User: The target is citrate lyase holo-[acyl-carrier protein] synthase from Bacillota, possibly a single domain of it.

Target sequence: MSSLHQKVLEAKEERSLFQSELRNKHGLPVISLTLNLPGGFEGYEGWEAVFKKSRDIISKTFSQGIVEHHHRLGKWGPEGFWVVNLPAETVKKQTIEIEENHFFGRIFDLDVLNEAGTILSRRDFSMEGRQCVVCEKPALSCYRGQSHELWEVKEKVEEIICKGLSRDV

Starting minibinder, 66 residues: MLEVYREMYEAVEKIADYLIARGPFAFDDPEEERRILRDLVRLLQFLERLIEEEERRRRRRRRRRR

Predicted complex (target, then binder):
């Protein structure tokens, strides 16, 4: 058995628990953020700066609505959490806009737990799934067909990081 | 039986690798994704035990034939 799969599972479980604890504490929507860095975050120079940029845009977007926030290094990568005093549907729409419009948006993985403890999905808003980082076709189609090897994805992600940091996006 | 167990392990491992690498792109529901990964990890652990037992059985048979 690969310890990698267990490590990733543990990270997801710990993240889910913490997000739920914050929602229980406040009765408000909770944003979680991770970085989509295939192969693991340690293989990408600049991941710390990208994570900082994610915190910057979330802070700017939700500003005075943020009631409580945390950031940490989880077992599988950096994680951010924000409790937001806005309707969950508003929060979700704004996180989708960040993912679609920010230069690093395809690297950001933003989840929203609503006031009732349910994760909101893009389908709740009649939106399609995310696009492939390499070719911009639906990501499921690329992944199912194994259209891109891991090194191709890694190179594209590294290019995005390098360009975004040099532009100070 | 060893070859069959190894083929099953490899197939399940590819599915688990797929989930880890592309889960955010393939699943909208992180709770569903987490549950599926848990089941895949349990299945990999089970298959690993079967592979180890069959390997021990084959080593014992080869030693007796000497």
């Amino acid at each position: 058995m690969s310890s990698l799969h267990q490590k990733v599972l543990e990270a997801k479980e710990e993240r889910s628990l913490f997000q739920s604890e914050l929602r229980n504490k406040h009765g408000l929507p909770v944003i979680s953020l991770t970085l989509n860095l295939p192969g693991g975050f340690e293989g990408y120079e600049g991941w710390e700066a990208v994570f900082k940029k994610s915190r910057d845009i979330i802070s700017k977007t939700f500003s005075q609505g943020i009631v409580e926030h945390h950031h940490r290094l989880g077992k599988w990568g950096p994680e951010g959490f924000w409790v937001v005093n806005l309707p969950a549907e508003t929060v979700k729409k704004q996180t989708i806009e960040i993912e679609e419009n920010h230069f690093f948006g395809r690297i950001f993985d933003l989840d929203v737990l609503n006031e009732a403890g349910t994760i909101l999905s893009r389908r709740d808003f009649s939106m399609e799934g995310r696009q492939c980082v390499v070719c911009e076709k639906p990501a499921l189609s690329c992944y199912r067909g194994q259209s891109h090897e891991l090194w191709e994805v890694k190179e594209k992600v590294e290019e995005i990081i390098c360009k975004g940091l040099s532009r100070d996006v | 039986m060893l070859e069959v167990y190894r083929e099953m392990y490899e197939a399940v491992e590819k599915i688990a690798d797929y989930l880890i690498a592309r889960g955010p792109f393939a699943f909208d529901d992180p709770e569903e994704e987490r549950r599926i990964l848990r089941d895949l990890v349990r299945l990999l652990q089970f298959l690993e035990r079967l592979i180890e037992e069959e390997e021990r059985r084959r080593r014992r048979r080869r030693r007796r034939r000497r």

What is the site like?

Model: Both binder helices lie against a helical stretch of the target bearing H5, V8, L9, K12 and E13. The binder also reaches target N36, I119, R123 and Y143. All structures and effects here are computed, not measured, with each outcome drawn from comparing predicted interfaces. Each round builds on the best design so far, the incumbent, and is judged against it.

User: What do D28P and E48R do?

Model: They are expected to hurt. In the binder's loop, D28 forms a salt bridge with target R123, which proline merely rests against. In helix 2, R48 loses the hydrogen bond E48 makes to the backbone of target M1. Either loss could matter.

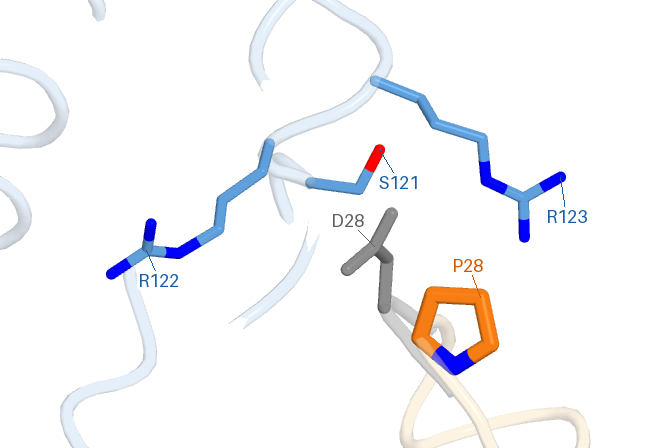
D28P with target S121, R122 and R123, showing the old side chain in gray, the new in orange and target residues in blue. Each close-up shows one of several predicted models, with close polar atoms joined by dashes; the text counts only contacts that most of the models share.

User: And L19P with A26G?

Model: Computed binding goes down. In helix 1, P19 leans more fully on target Y143, while position 26 still only grazes the target. The contacts offer little explanation, though proline and glycine both tend to destabilize helices.

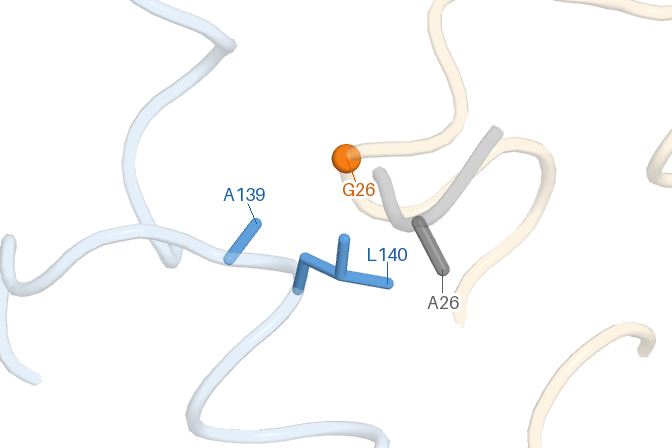
A26G beside target A139 and L140.

User: How about D28L and R38A?

Model: The pair underperforms in silico. Binder positions 28 and 38 give up their salt bridges to target R123 and E13 respectively, and the binder shifts, although A38 still touches target L9. Lost charge pairing is a plausible cause.

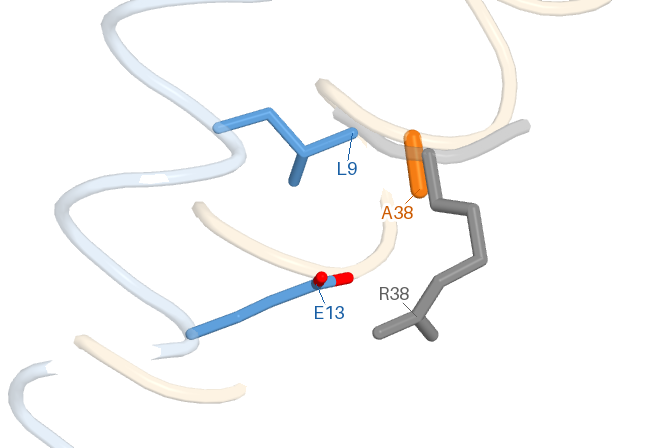
R38A with target L9 and E13.

User: What happens with R22V, E33Y and L37K?

Model: The modelled interface deteriorates sharply, and the binder can no longer be placed reliably. In the incumbent, R22 lies against target Y143, E33 pairs with target K12, and L37 nestles among target V8, L9 and K12. Lysine probably suits that greasy patch beside a positive charge poorly, but its effect is not isolated.

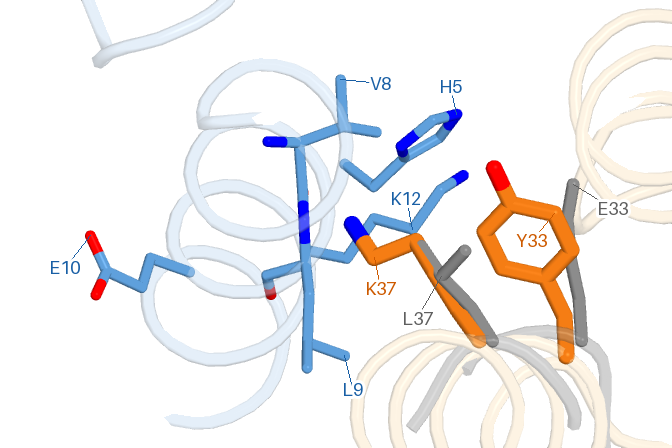
L37K and E33Y laid onto the earlier design's pose, with target V8, L9 and K12.

User: What about P30S and I36R?

Model: Computed binding goes up, making this the incumbent. Early in helix 2, P30 rests on target I119, whereas S30 hydrogen bonds to target D111. Position 36, previously free of steady contact, now puts a positive charge near target R144. Serine therefore looks the likelier contributor, though packing also grows elsewhere, including binder F25 against target V157.

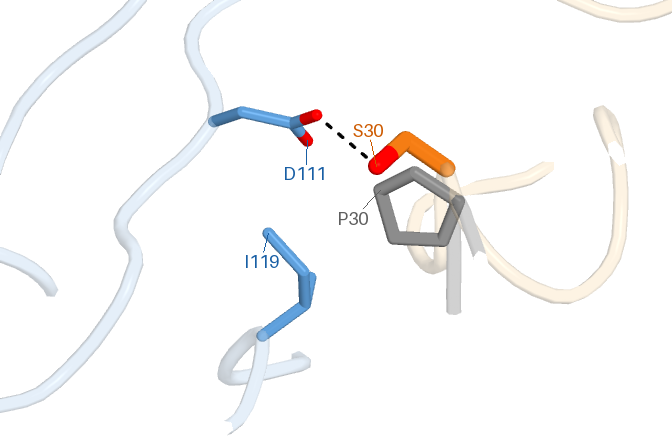
P30S with target D111 and I119.

User: How do F25W and E31D fare?

Model: They are expected to enhance affinity, and both carry forward. In helix 1, W25 keeps phenylalanine's contacts with target N36, P38, V133, V153 and V157. It adds a hydrogen bond to the backbone of target R106, which an indole NH can donate and a phenyl ring cannot. D31 also brings its helix 2 position into contact with target I119, so credit may be shared.

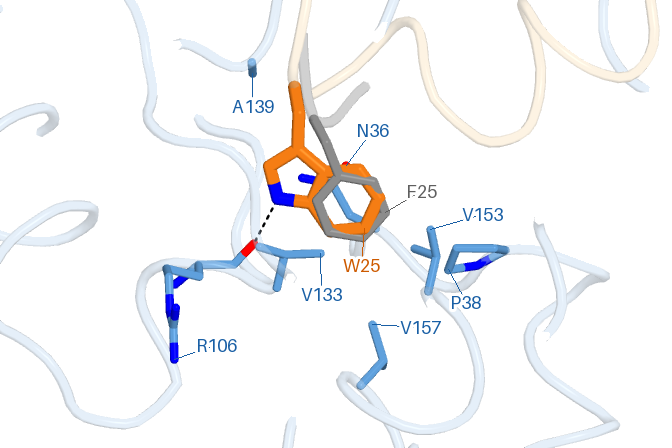
F25W among target N36, P38, R106, V133, V153 and V157.

User: And R22K with L37W?

Model: This round underperforms badly in silico, leaving no dependable binding geometry. The incumbent's R22 lies along target Y143, L150 and V153 and hydrogen bonds to the backbone of H148. Lysine may not reproduce that, and tryptophan may be too bulky for leucine's place against target V8, L9 and K12.

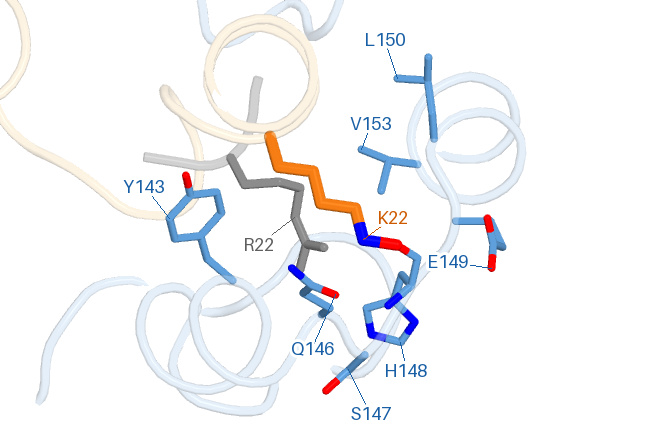
R22K with target Y143, H148, L150 and V153.

User: What do G23Y and V41E do?

Model: They are expected to hurt greatly, and the binder's placement becomes uncertain. V41 in helix 2 covers target H5 and L9, where glutamate would probably bury a charge. Binder G23 has no stable contact, but tyrosine there might distort the end of helix 1.

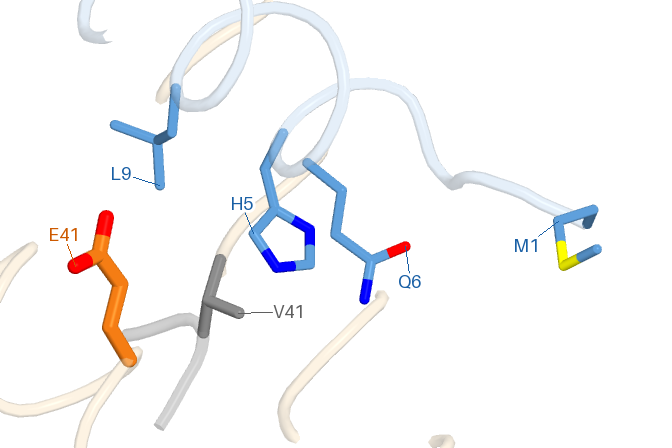
V41E with target M1, H5, Q6 and L9.

User: What about Y18I, R22K and P24E?

Model: Computed binding drops steeply. In helix 1, Y18's packing against target Y143, Q146 and L150 gives way to a backbone hydrogen bond to Y143. K22 loses arginine's bond to target H148 and nears the like-charged target R144. E24 gains hydrogen bonds to target N36, G39 and W76, but the binder shifts and its W25 loses target R106 and V157. The new polar contacts apparently cannot compensate.

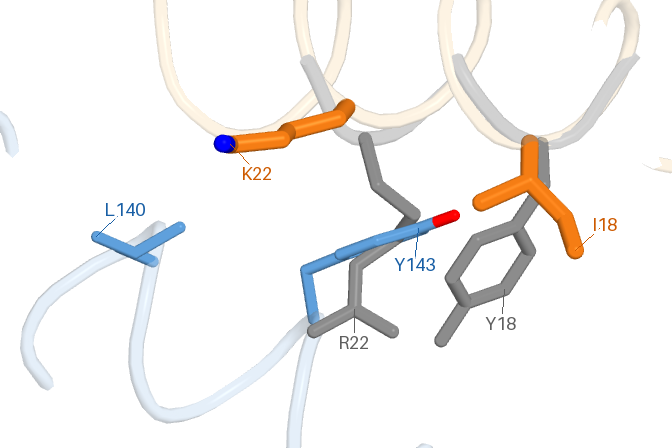
R22K and Y18I near target L140 and Y143, with the old binder laid onto the new pose.

User: And D29P with E33F?

Model: The modelled interface worsens severely, with no trustworthy arrangement left. Phenylalanine cannot replace E33's salt bridge to target K12. Binder D29 only brushes target I119, S121 and R123, though proline could constrain the loop.

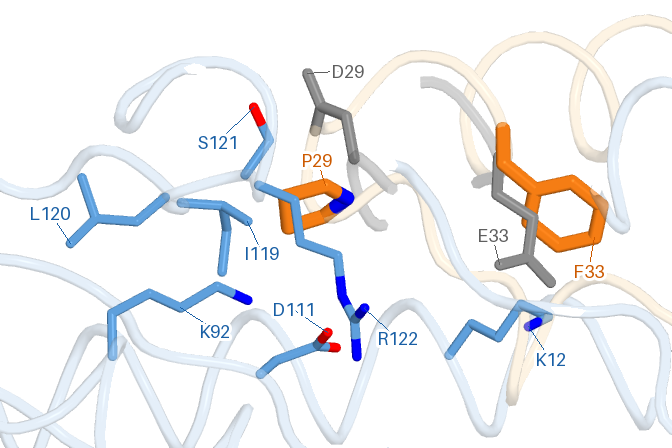
D29P and E33F laid onto the earlier design's pose, with target K12, D111, I119 and S121.

User: How do S30T and E33L compare?

Model: They are expected to reduce affinity substantially, and no clear binding mode emerges. Binder position 33 again loses its charge between target K12 and D109. Threonine retains a hydroxyl, but its extra methyl might disturb the hydrogen bond to target D111.

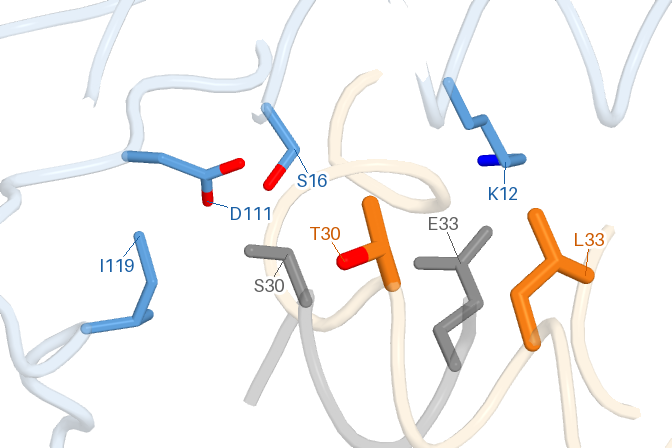
S30T and E33L laid onto the earlier design's pose, with target K12, S16, D111 and I119.

User: What comes of D31I and L37M?

Model: Computed binding falls a long way, and the binder's position is unresolved. In the incumbent, D31 touches target I119 and L37 fits against target V8, L9 and K12. Both replacements could in principle pack there, so the contacts leave the size of the drop unexplained.

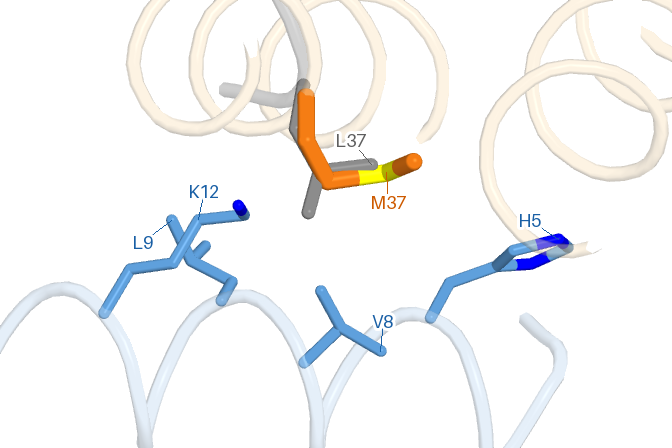
L37M with target H5, V8, L9 and K12.

User: What about A21F, W25M and R34E?

Model: Computed binding is about level, so the incumbent stays. In helix 1, A21 only skims the target, while F21 reaches target L4, G39, W76 and L150. M25, however, loses target R106, V153 and V157. In helix 2, E34 keeps a hydrogen bond to target S16 but sits near the negative target E13. Gains and losses may cancel.

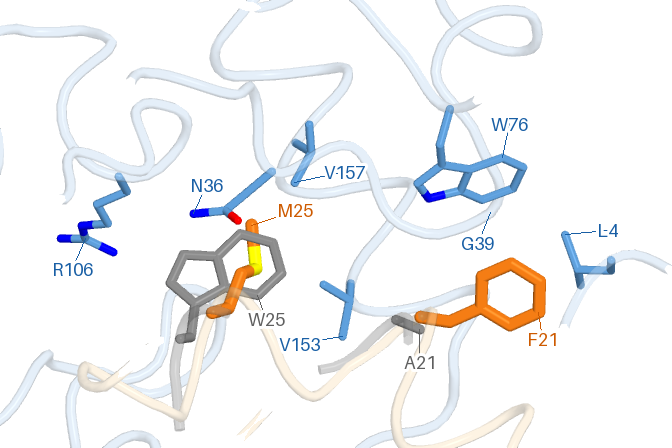
W25M and A21F with target L4, W76, R106, V153 and V157.

User: And D17S, R22M and E33R?

Model: The modelled interface improves, and all three substitutions join the incumbent. S17 preserves helix 1's hydrogen bond to target H5. M22 stays against target Y143 and V153 while giving up L150 and H148. Binder E33 pairs with target K12 and sits near the like-charged D109; R33 reverses this, pairing with D109 while close to K12. That trade may be favorable, but no substitution is tested alone.

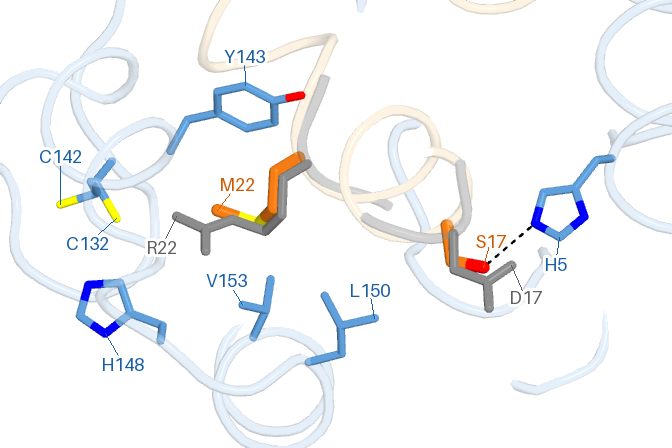
R22M and D17S with target H5, Y143, H148, L150 and V153.

User: What do D29N and L44M change?

Model: The design performs much the same in silico, and neither is kept. In the loop, N29 settles against target I119, which aspartate only grazes. In helix 2, M44 touches target H5 as leucine does.

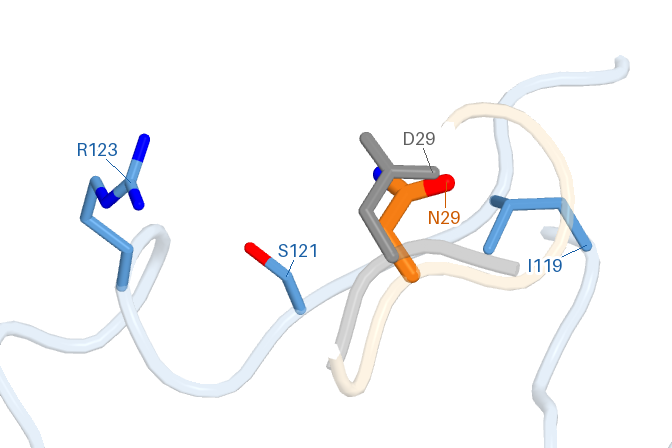
D29N with target I119, S121 and R123.

User: How about L43E and R66Q?

Model: They are expected to make little difference, and the incumbent stands. Neither position 43 in helix 2 nor 66 at the binder's tail holds a target contact before or after, which probably explains it.

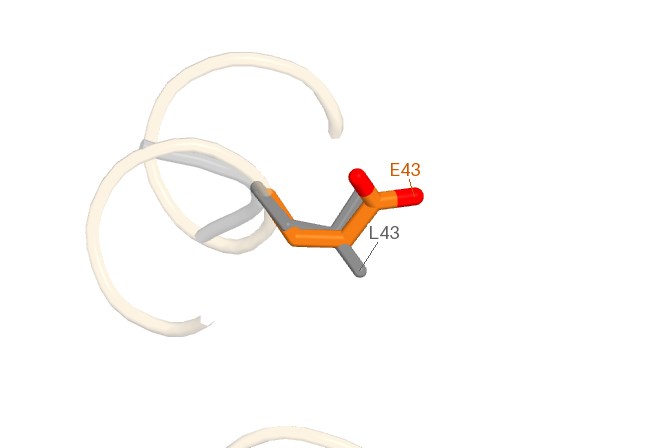
L43E, with no target residue close enough to draw.

User: Which design is best overall?

Model: It is the one carrying D17S, R22M, F25W, P30S, E31D, E33R and I36R. It far outperforms the start in silico, and its interface is predicted with confidence.

Final sequence: MLEVYREMYEAVEKIASYLIAMGPWAFDDSDERRRRLRDLVRLLQFLERLIEEEERRRRRRRRRRR

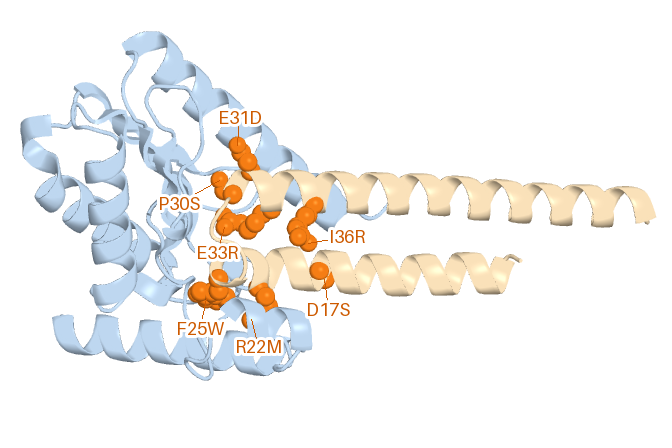
The final complex, with the target pale blue, the binder pale orange and side chains that differ from the start as orange spheres.

User: What does this target want from a binder?

Model: The predictions favor nonpolar packing in two areas, though grouped substitutions make each position's preference an inference. Binder I20, L37 and V41 supply aliphatic side chains for the patch around target H5, V8 and L9. Aromatic Y18 and long, flexible M22 cover target Y143, while binder W25 nearby combines a broad ring with a hydrogen bond to the backbone of target R106.

Around these, they favor matched polar groups: serine at 30 for target D111, a charged residue at 33 such as arginine for target D109, arginines at 34 and 38 for target E13, and aspartate at 28, which finally pairs with target K92 and R122.

They disfavor designs with lysine at 22, nonpolar or aromatic residues at 33, any tested replacement of L37, a charge at 41, or proline at 19, 28 or 29.